Student: The target is a DUF861 domain-containing protein from a Solirubrobacterales bacterium, possibly just one domain of it.

Its sequence is: MNRHPVLEDLTPDPPEPDQIVSGTPEISELTLLEASDGSVAGLWQLTPGVVTDTEVEESFMVITGNGRVLFEDGSELKLAPGVIHHFEGGEKTTWEIDETLLKAYWIR

The starting nanobody is: EVQLVESGGGQVETGGSLRLSCQASGSIEGIILSAWFRQRPGKEREFVATIFNQDGVETYGSSVKGRFTISRDNAKSTVYLQMNSLKPEDTAVYYCYAFKRRTDSWGQGTQVTVSS

Predicted structure:
């Protein structure tokens, strides 16, 4: 066994109780890169359920899983492998996950 | 900027094989992962495979797992997609993708056509 797979290095980062709308969603993450200007890249995983969040400025790509993100204005972003999206920061979102979602992200 | 140049597409019979290449140039430092996507006729773009820069871990879409292999040659800054046991439903434009800090990059796509 050469290198430990990054997906096995994900560690729990549970949602706050007031973020959980339904189900028993679990969040885990792994930081892959921290740049000197404070920007951070990593992996984020959310299991089935519904959680709310307030987003930071972030770009992400969905690697596996499916679901949707609902925005305050009633619009939605469908989540599926290959979806790429950029949050400007400050969006209030609801994440409805049907199958465990893994995303790669870059913050800042 | 990162420039991605794909090659290796073409026409092949069912059961055949092709190897796609994606050569990266420019500011390639900071690429977190490289990936292949495809867009089949009349369908949304879909994920095919990723390879993580840090440890070379590979992930695959369910429709290609066991038949396709992603790999990387860091000395040549090239990512490959070995496609075996090709089926007509693998017919698509295949795109190389690099997920990088601050920006990301797409290749222009290479057509793969699998005849029955």
């Amino acid at each position: 066994m050469n290198r430990h797979p990054v997906l096995e290095d994900l560690t729990p980062d549970p949602p706050e109780p007031d973020q959980i709308v339904s189900g028993t969603p679990e969040i885990s993450e792994l930081t892959l890169l921290e740049a000197s200007d404070g920007s951070v890249a990593g992996l984020w995983q959310l299991t089935p359920g519904v959680v709310t969040d307030t987003e930071v400025e972030e770009s992400f790509m969905v690697i596996t899983g499916n679901g949707r993100v609902l925005f305050e204005d009633g619009s939605e972003l469908k989540l599926a492998p290959g979806v790429i999206h950029h949050f400007e920061g400050g969006e209030k979102t609801t994440w409805e996950i049907d199958e465990t979602l893994l995303k790669a992200y870059w913050i800042r | 900027e990162v420039q991605l140049v794909e090659s290796g597409g073409g026409q092949v019979e069912t059961g055949g094989s092709l190897r796609l290449s994606c050569q990266a140039s420019g500011s390639i430092e900071g690429i977190i992962l490289s990936a292949w996507f495809r867009q089949r006729p009349g369908k949304e773009r879909e994920f095919v495979a990723t390879i993580f820069n840090q440890d070379g871990v590979e992930t695959y879409g369910s429709s290609v797992k066991g038949r396709f292999t992603i790999s990387r040659d860091n000395a040549k800054s090239t990512v490959y997609l070995q496609m075996n046991s090709l089926k007509p439903e693998d017919t698509a434009v295949y795109y190389c993708y690099a997920f990088k800090r601050r920006t990301d990059s797409w290749g222009q796509g290479t057509q793969v056509t699998v005849s029955s």

Where is the site?

Tutor: It is a largely hydrophobic strand surface including target Leu33, Ala41, Met61, Ile63, Ile84 and Trp106, plus the N-terminal stretch around Val6. Numbering is sequential along each chain, not by an antibody scheme. All structures and binding effects here come from computation, not measurement.

Student: With the starting nanobody as the template, step one is Phe99 to Leu in CDR3. The ring lies against target Ala104, Tyr105 and Trp106.

Tutor: That is predicted to impair binding severely. No reliable pose emerges, perhaps because leucine cannot fill the ring's place.

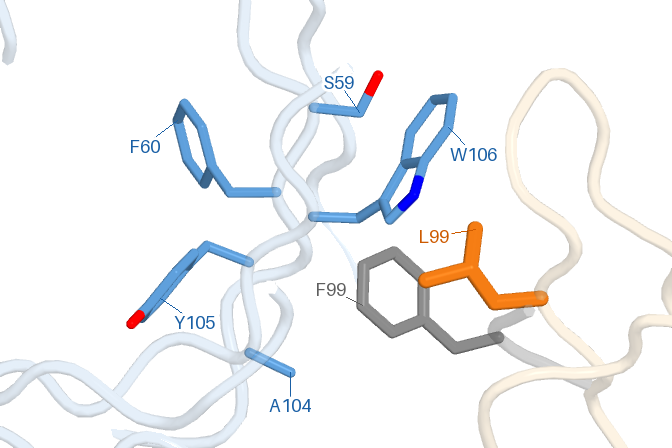
Phe99 to Leu near target Ala104, Tyr105 and Trp106, with the old side chain gray, the new one orange and target residues blue. Each close-up shows one of several predicted models, with close polar atoms joined by dashes; the description keeps to bonds found in a majority of the models.

Student: What about Thr103 to Gly in CDR3, which has no steady target contact?

Tutor: Computed binding drops sharply and the pose becomes uncertain. Contacts don't explain this; glycine may loosen the loop.

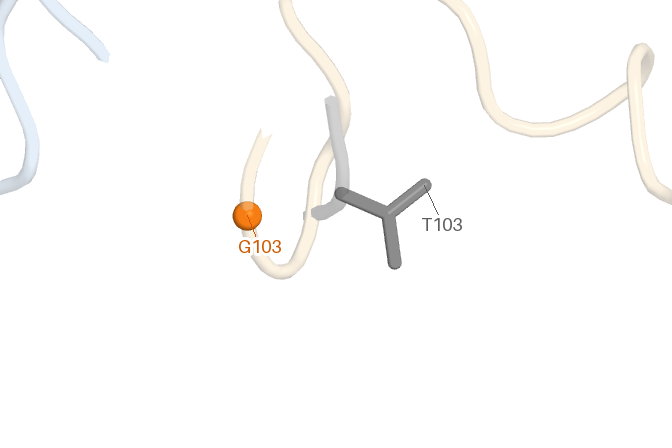
Thr103 to Gly, with no target residue close enough to draw.

Student: And Tyr97 to Phe, where CDR3 meets target Met61 and Ile84?

Tutor: It underperforms badly in silico, with no dependable pose. Only a hydroxyl is removed, and the contacts don't reveal its role.

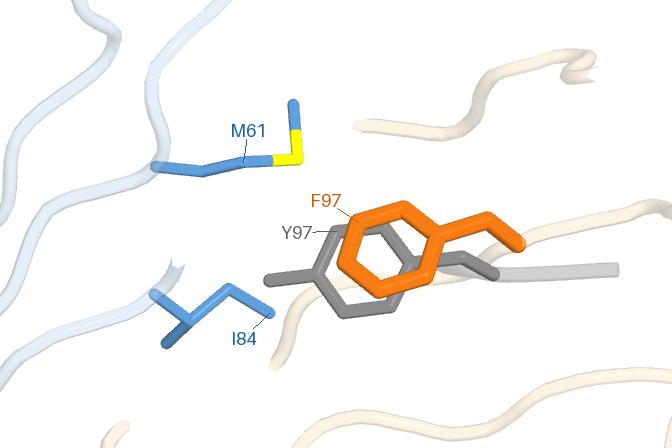
Tyr97 to Phe beside target Met61 and Ile84.

Student: Next come Thr50 to Ile and Phe52 to Lys in CDR2, with Phe99 to Gln. Thr50 grazes target Met61 and Ile63, while Phe52 contacts target Val6, Leu43 and Ile63.

Tutor: The set is computed to be very unfavorable. Its placement is unresolved. Polar replacements for two rings probably suit this greasy surface poorly, though no edit is isolated.

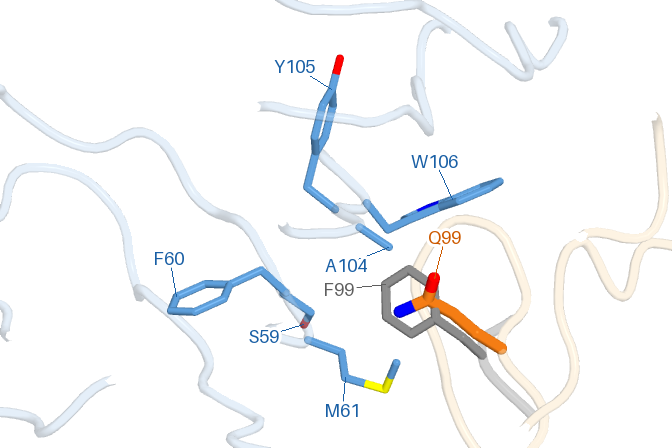
Phe99 to Gln, laid onto the template's pose, near target Met61, Ala104 and Trp106.

Student: Val57 in CDR2 rests on target Pro5. How does Val57 to Thr fare?

Tutor: Computed binding goes down, and the pose is unclear. A hydroxyl may suit that proline less than a methyl does.

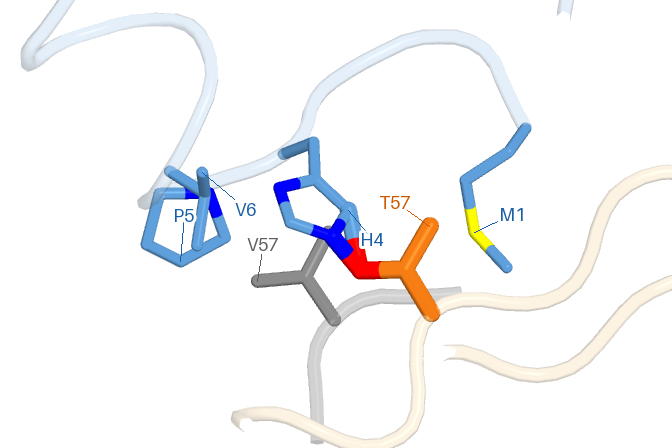
Val57 to Thr near target His4, Pro5 and Val6.

Student: Take Ile32 to Asn with Thr50 to Arg. Ile32, in CDR1, touches target Leu33, Ala41 and Trp106.

Tutor: The pair is predicted to impair binding greatly, leaving no credible pose. Both put polar groups against hydrophobic residues, so either could be responsible.

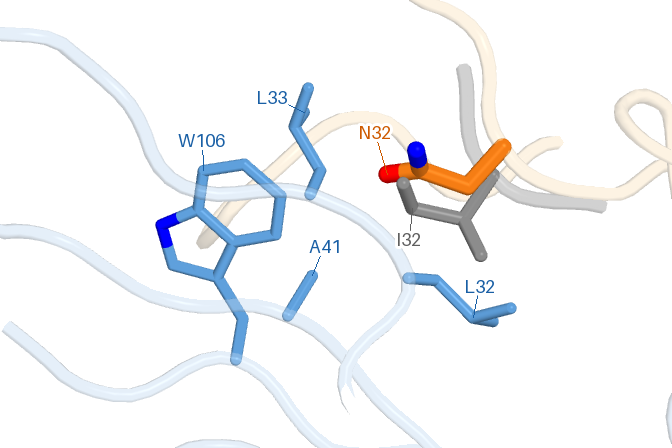
Ile32 to Asn, overlaid on the template's pose, near target Leu33, Ala41 and Trp106.

Student: Now Val57 to Tyr, with Lys100 to Ile and Arg102 to Gly in CDR3. Lys100 has no lasting contact, and Arg102 forms a salt bridge with target Asp37.

Tutor: This strongly outperforms the template in silico and replaces it. Tyr57 reaches target His4, Val6 and Leu7, Ile100 brushes target Trp106, and Gly102's backbone hydrogen-bonds to target Arg108. Phe99 also gains target Met61. Broader coverage of the N-terminal stretch may help, but the edits share the credit.

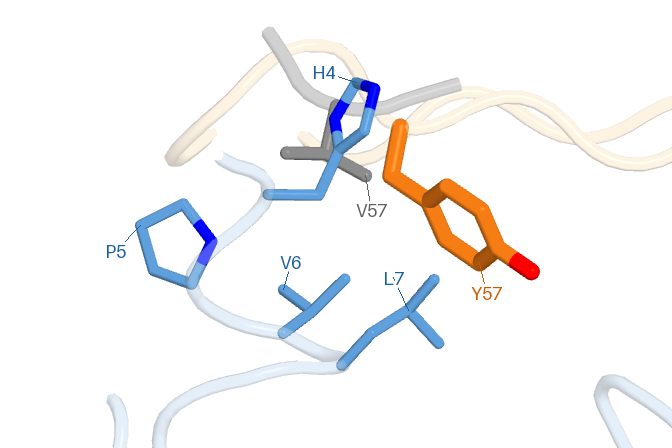
Val57 to Tyr beside target His4, Pro5, Val6 and Leu7.

Student: What of the binder's Leu33 to Ala? That CDR1 leucine sits on target Met61.

Tutor: It is computed to be unfavorable. Alanine hardly reaches Met61, and framework Phe37 and Phe47 lose it too. New contacts elsewhere apparently don't compensate for uncovering the methionine.

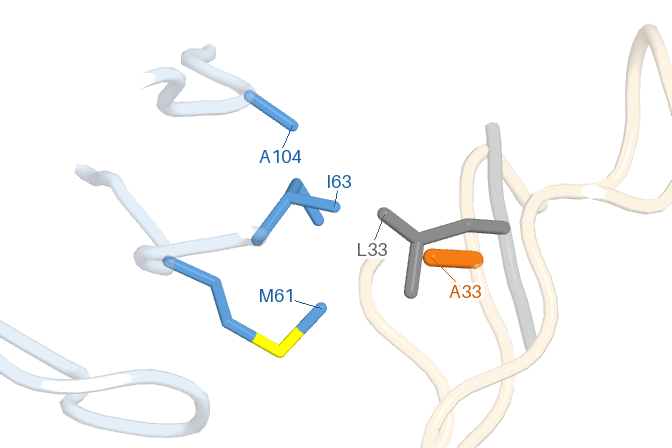
Leu33 to Ala near target Met61, Ile63 and Ala104.

Student: Asp55 in CDR2 touches target Pro5 and Val6 and hydrogen-bonds to the Val6 backbone. What does Asp55 to Val do?

Tutor: Computed binding falls steeply. Valine still touches Val6 but cannot make the hydrogen bond, a likely cause.

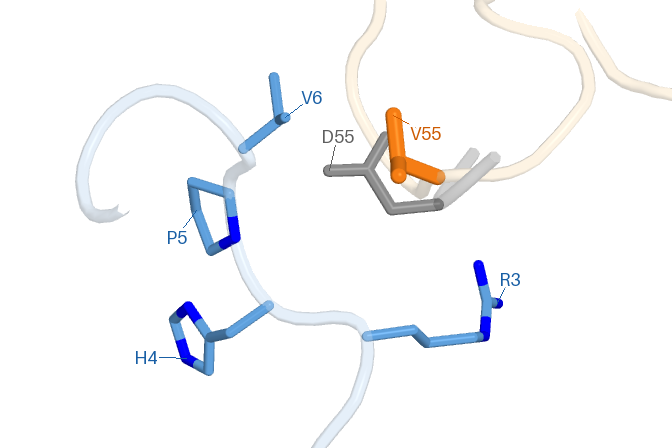
Asp55 to Val near target His4, Pro5 and Val6.

Student: And Ile32 to Glu with Gly102 to Arg, at the contacts with target Leu33, Ala41, Trp106 and Arg108?

Tutor: They underperform heavily in silico, without a settled pose. Burying glutamate could be costly, as could placing arginine near target Arg108.

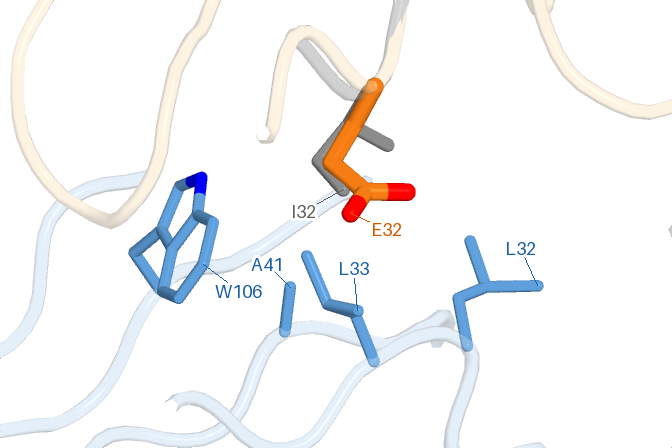
Ile32 to Glu, superimposed on the template's pose, near target Leu33, Ala41 and Trp106.

Student: Back at the hydrogen bond to target Val6, what about Asp55 to Asn?

Tutor: This is predicted to impair binding substantially. Asparagine only skims target His4 and Val6, and the bond disappears. Similar shape seems insufficient without the carboxylate.

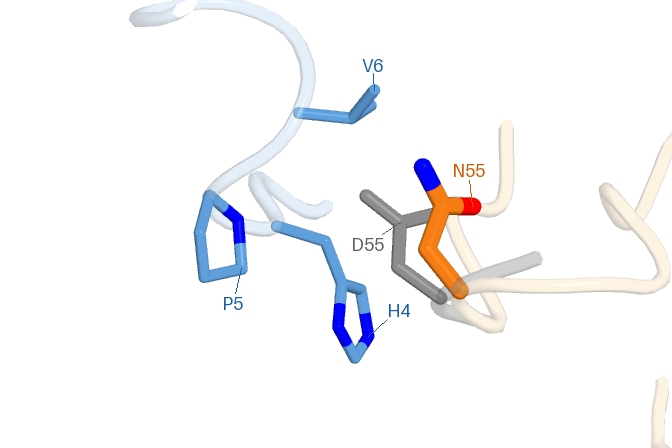
Asp55 to Asn beside target His4, Pro5 and Val6.

Student: The binder's Ala35, in CDR1, lightly touches target Met61. Ala35 to Ser?

Tutor: Computed binding is essentially unchanged, and the template stays. Serine keeps that light touch, though binder Leu33 loses Met61. Either small residue seems to fit.

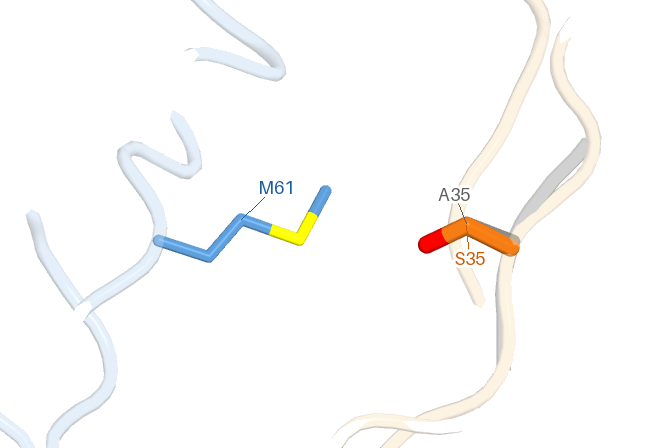
Ala35 to Ser next to target Met61.

Student: Next are Tyr57 to Thr and Tyr97 to Val. One ring covers target His4, Val6 and Leu7, the other target Met61 and Ile84.

Tutor: Together they are computed to be highly unfavorable. No trustworthy pose remains, plausibly because short side chains leave both patches exposed.

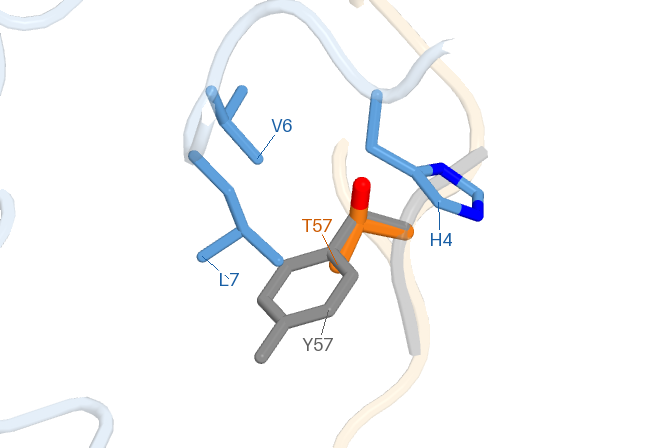
Tyr57 to Thr, placed on the template's pose, near target His4, Val6 and Leu7.

Student: Consider Asp55 to Ile, Phe99 to Trp and Thr103 to Tyr. Asp55 holds target Val6, Phe99 spans target Ser59 to Met61 and Ala104 to Trp106, and Thr103 grazes target Arg108.

Tutor: Computed binding goes far down. Ile55 shifts to target Leu32, Trp99 contacts only target Ala41 and Trp106, and Tyr103 still just grazes Arg108. The lost hydrogen bond and a poorly seated larger ring may both contribute.

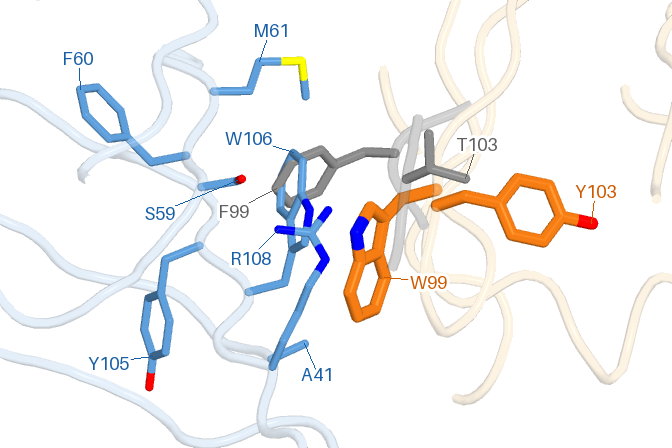
Phe99 to Trp and Thr103 to Tyr near target Ala41, Met61, Trp106 and Arg108.

Student: Starting from those same contacts, what about Asp55 to Tyr with Phe99 to Leu?

Tutor: The pair underperforms by a wide margin in silico. Tyr55 touches target Pro5, Val6 and Leu32 and hydrogen-bonds to target Asp9, but Leu99 retains only target Trp106. The new bond apparently cannot offset losing the old one and the ring.

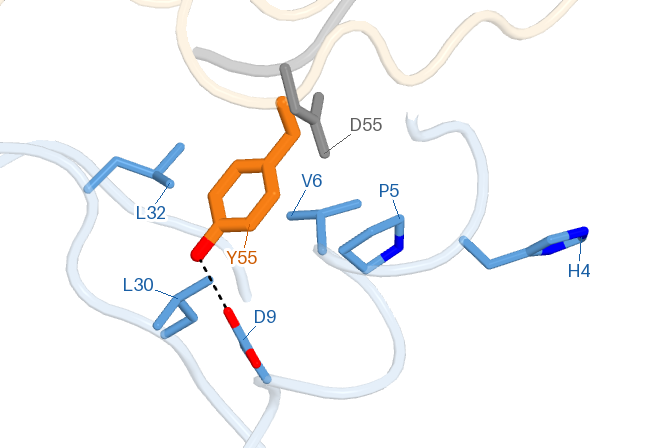
Asp55 to Tyr near target Pro5, Val6, Asp9 and Leu32.

Student: Arg101 in CDR3 lies against target Ala35 and Trp106 and forms a salt bridge with target Asp37. How about Arg101 to Leu?

Tutor: It is predicted to improve binding and becomes the template. Leucine settles against target Ser39, Val40 and Ala41, while the backbones of Ile100 and Thr103 hydrogen-bond to target Trp106. Close packing may be worth more here than the salt bridge.

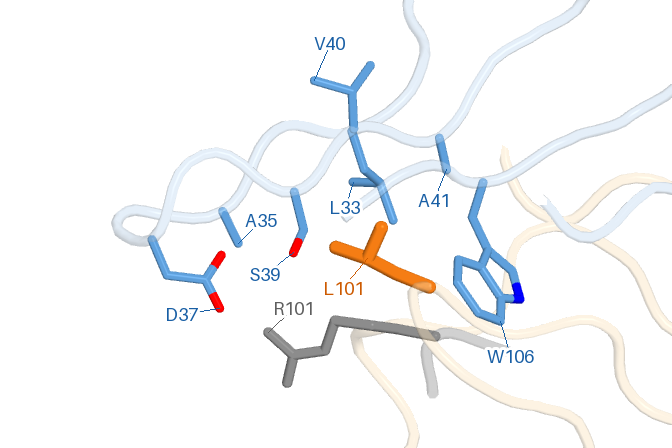
Arg101 to Leu among target Asp37, Ser39, Val40, Ala41 and Trp106.

Student: Now Gly30 to Arg in CDR1, Leu101 to Phe and Gly102 to Trp. Gly30 skims target Leu33, Leu101 contacts target Ser39 to Ala41, and Gly102 bonds to target Arg108.

Tutor: The combination is computed to be unfavorable. Arg30 adds no contact, Phe101 trades target Ser39 for Trp106, and Trp102 leans on target Trp106 and Arg108 without the backbone bond. The loop may be crowded.

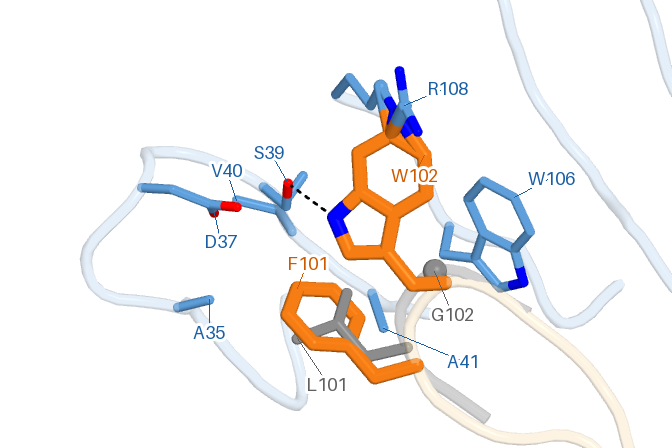
Leu101 to Phe and Gly102 to Trp near target Val40, Ala41, Trp106 and Arg108.

Student: And Asp104 to Phe, where CDR3 just reaches target Ile84?

Tutor: It underperforms in silico. The ring finds no steady partner, and Asp55 loses target His4. The contacts offer little explanation.

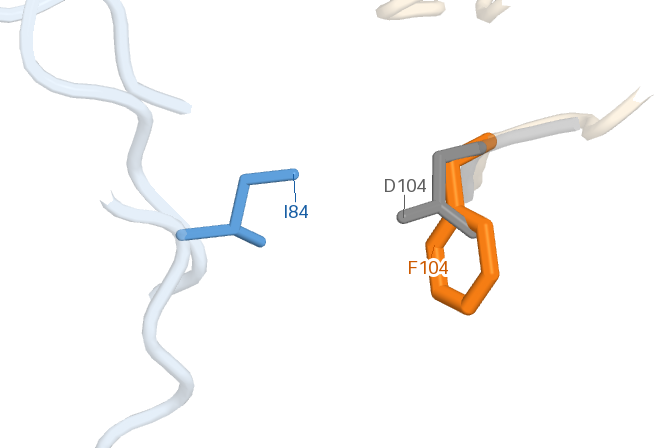
Asp104 to Phe near target Ile84.

Student: What about Ile32 to Val with Phe52 to Leu? Ile32 now touches target Leu33 and Ala41, and Phe52 target Leu43 and Ile63.

Tutor: Computed binding goes up, making this the template. Val32 has only light contacts and Leu52 keeps target Leu43. Meanwhile binder Leu33 gains target Ile63, Thr59 gains target Thr64, and Leu101 gains target Leu33. Smaller hydrophobic side chains may let their neighbors settle closer, though neither edit is isolated.

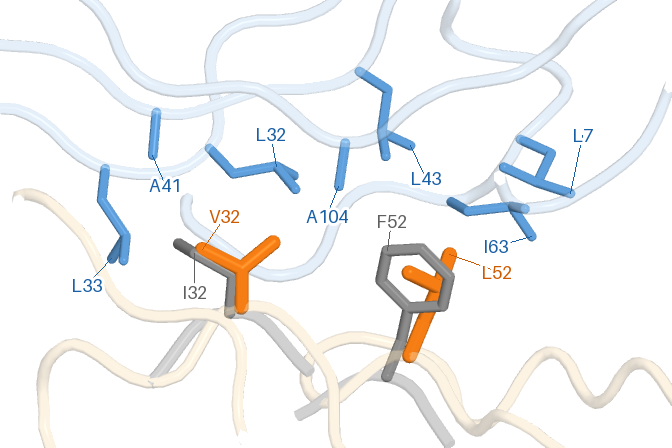
Phe52 to Leu and Ile32 to Val near target Leu33, Ala41, Leu43 and Ile63.

Student: Which design is best overall?

Tutor: That one, which far outperforms the start in silico and has a confidently predicted interface. It carries Ile32 to Val, Phe52 to Leu, Val57 to Tyr, Lys100 to Ile, Arg101 to Leu and Arg102 to Gly.

Its sequence is: EVQLVESGGGQVETGGSLRLSCQASGSIEGIVLSAWFRQRPGKEREFVATILNQDGYETYGSSVKGRFTISRDNAKSTVYLQMNSLKPEDTAVYYCYAFILGTDSWGQGTQVTVSS

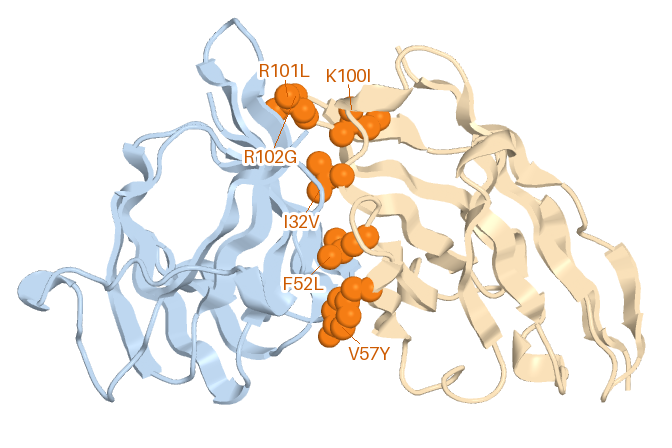
The final complex, with the target pale blue, the binder pale orange and side chains that differ from the start as orange spheres.

Student: So what does this target want from a binder?

Tutor: The predictions favor hydrophobic coverage around target Met61 and Ile84, supplied by binder Leu33, Phe37, Phe47, Tyr97 and Trp106, with Phe99 spanning the neighboring strands. They favor Leu101 by target Val40 and Ala41, and aspartate at binder position 55 by target Val6, although its hydrogen bond is not evident in the final model. Tyr57, Ile100 and Gly102 are favored as a group, and Val32 and Leu52 as a pair.

They disfavor replacing binder Asp55, Tyr97 or Phe99, even with close relatives, as well as shortening binder Leu33 or putting glycine at 103 or phenylalanine at 104. Combined edits also suggest avoiding polar or charged side chains at binder positions 32 and 52, and bulky rings at 101 and 102.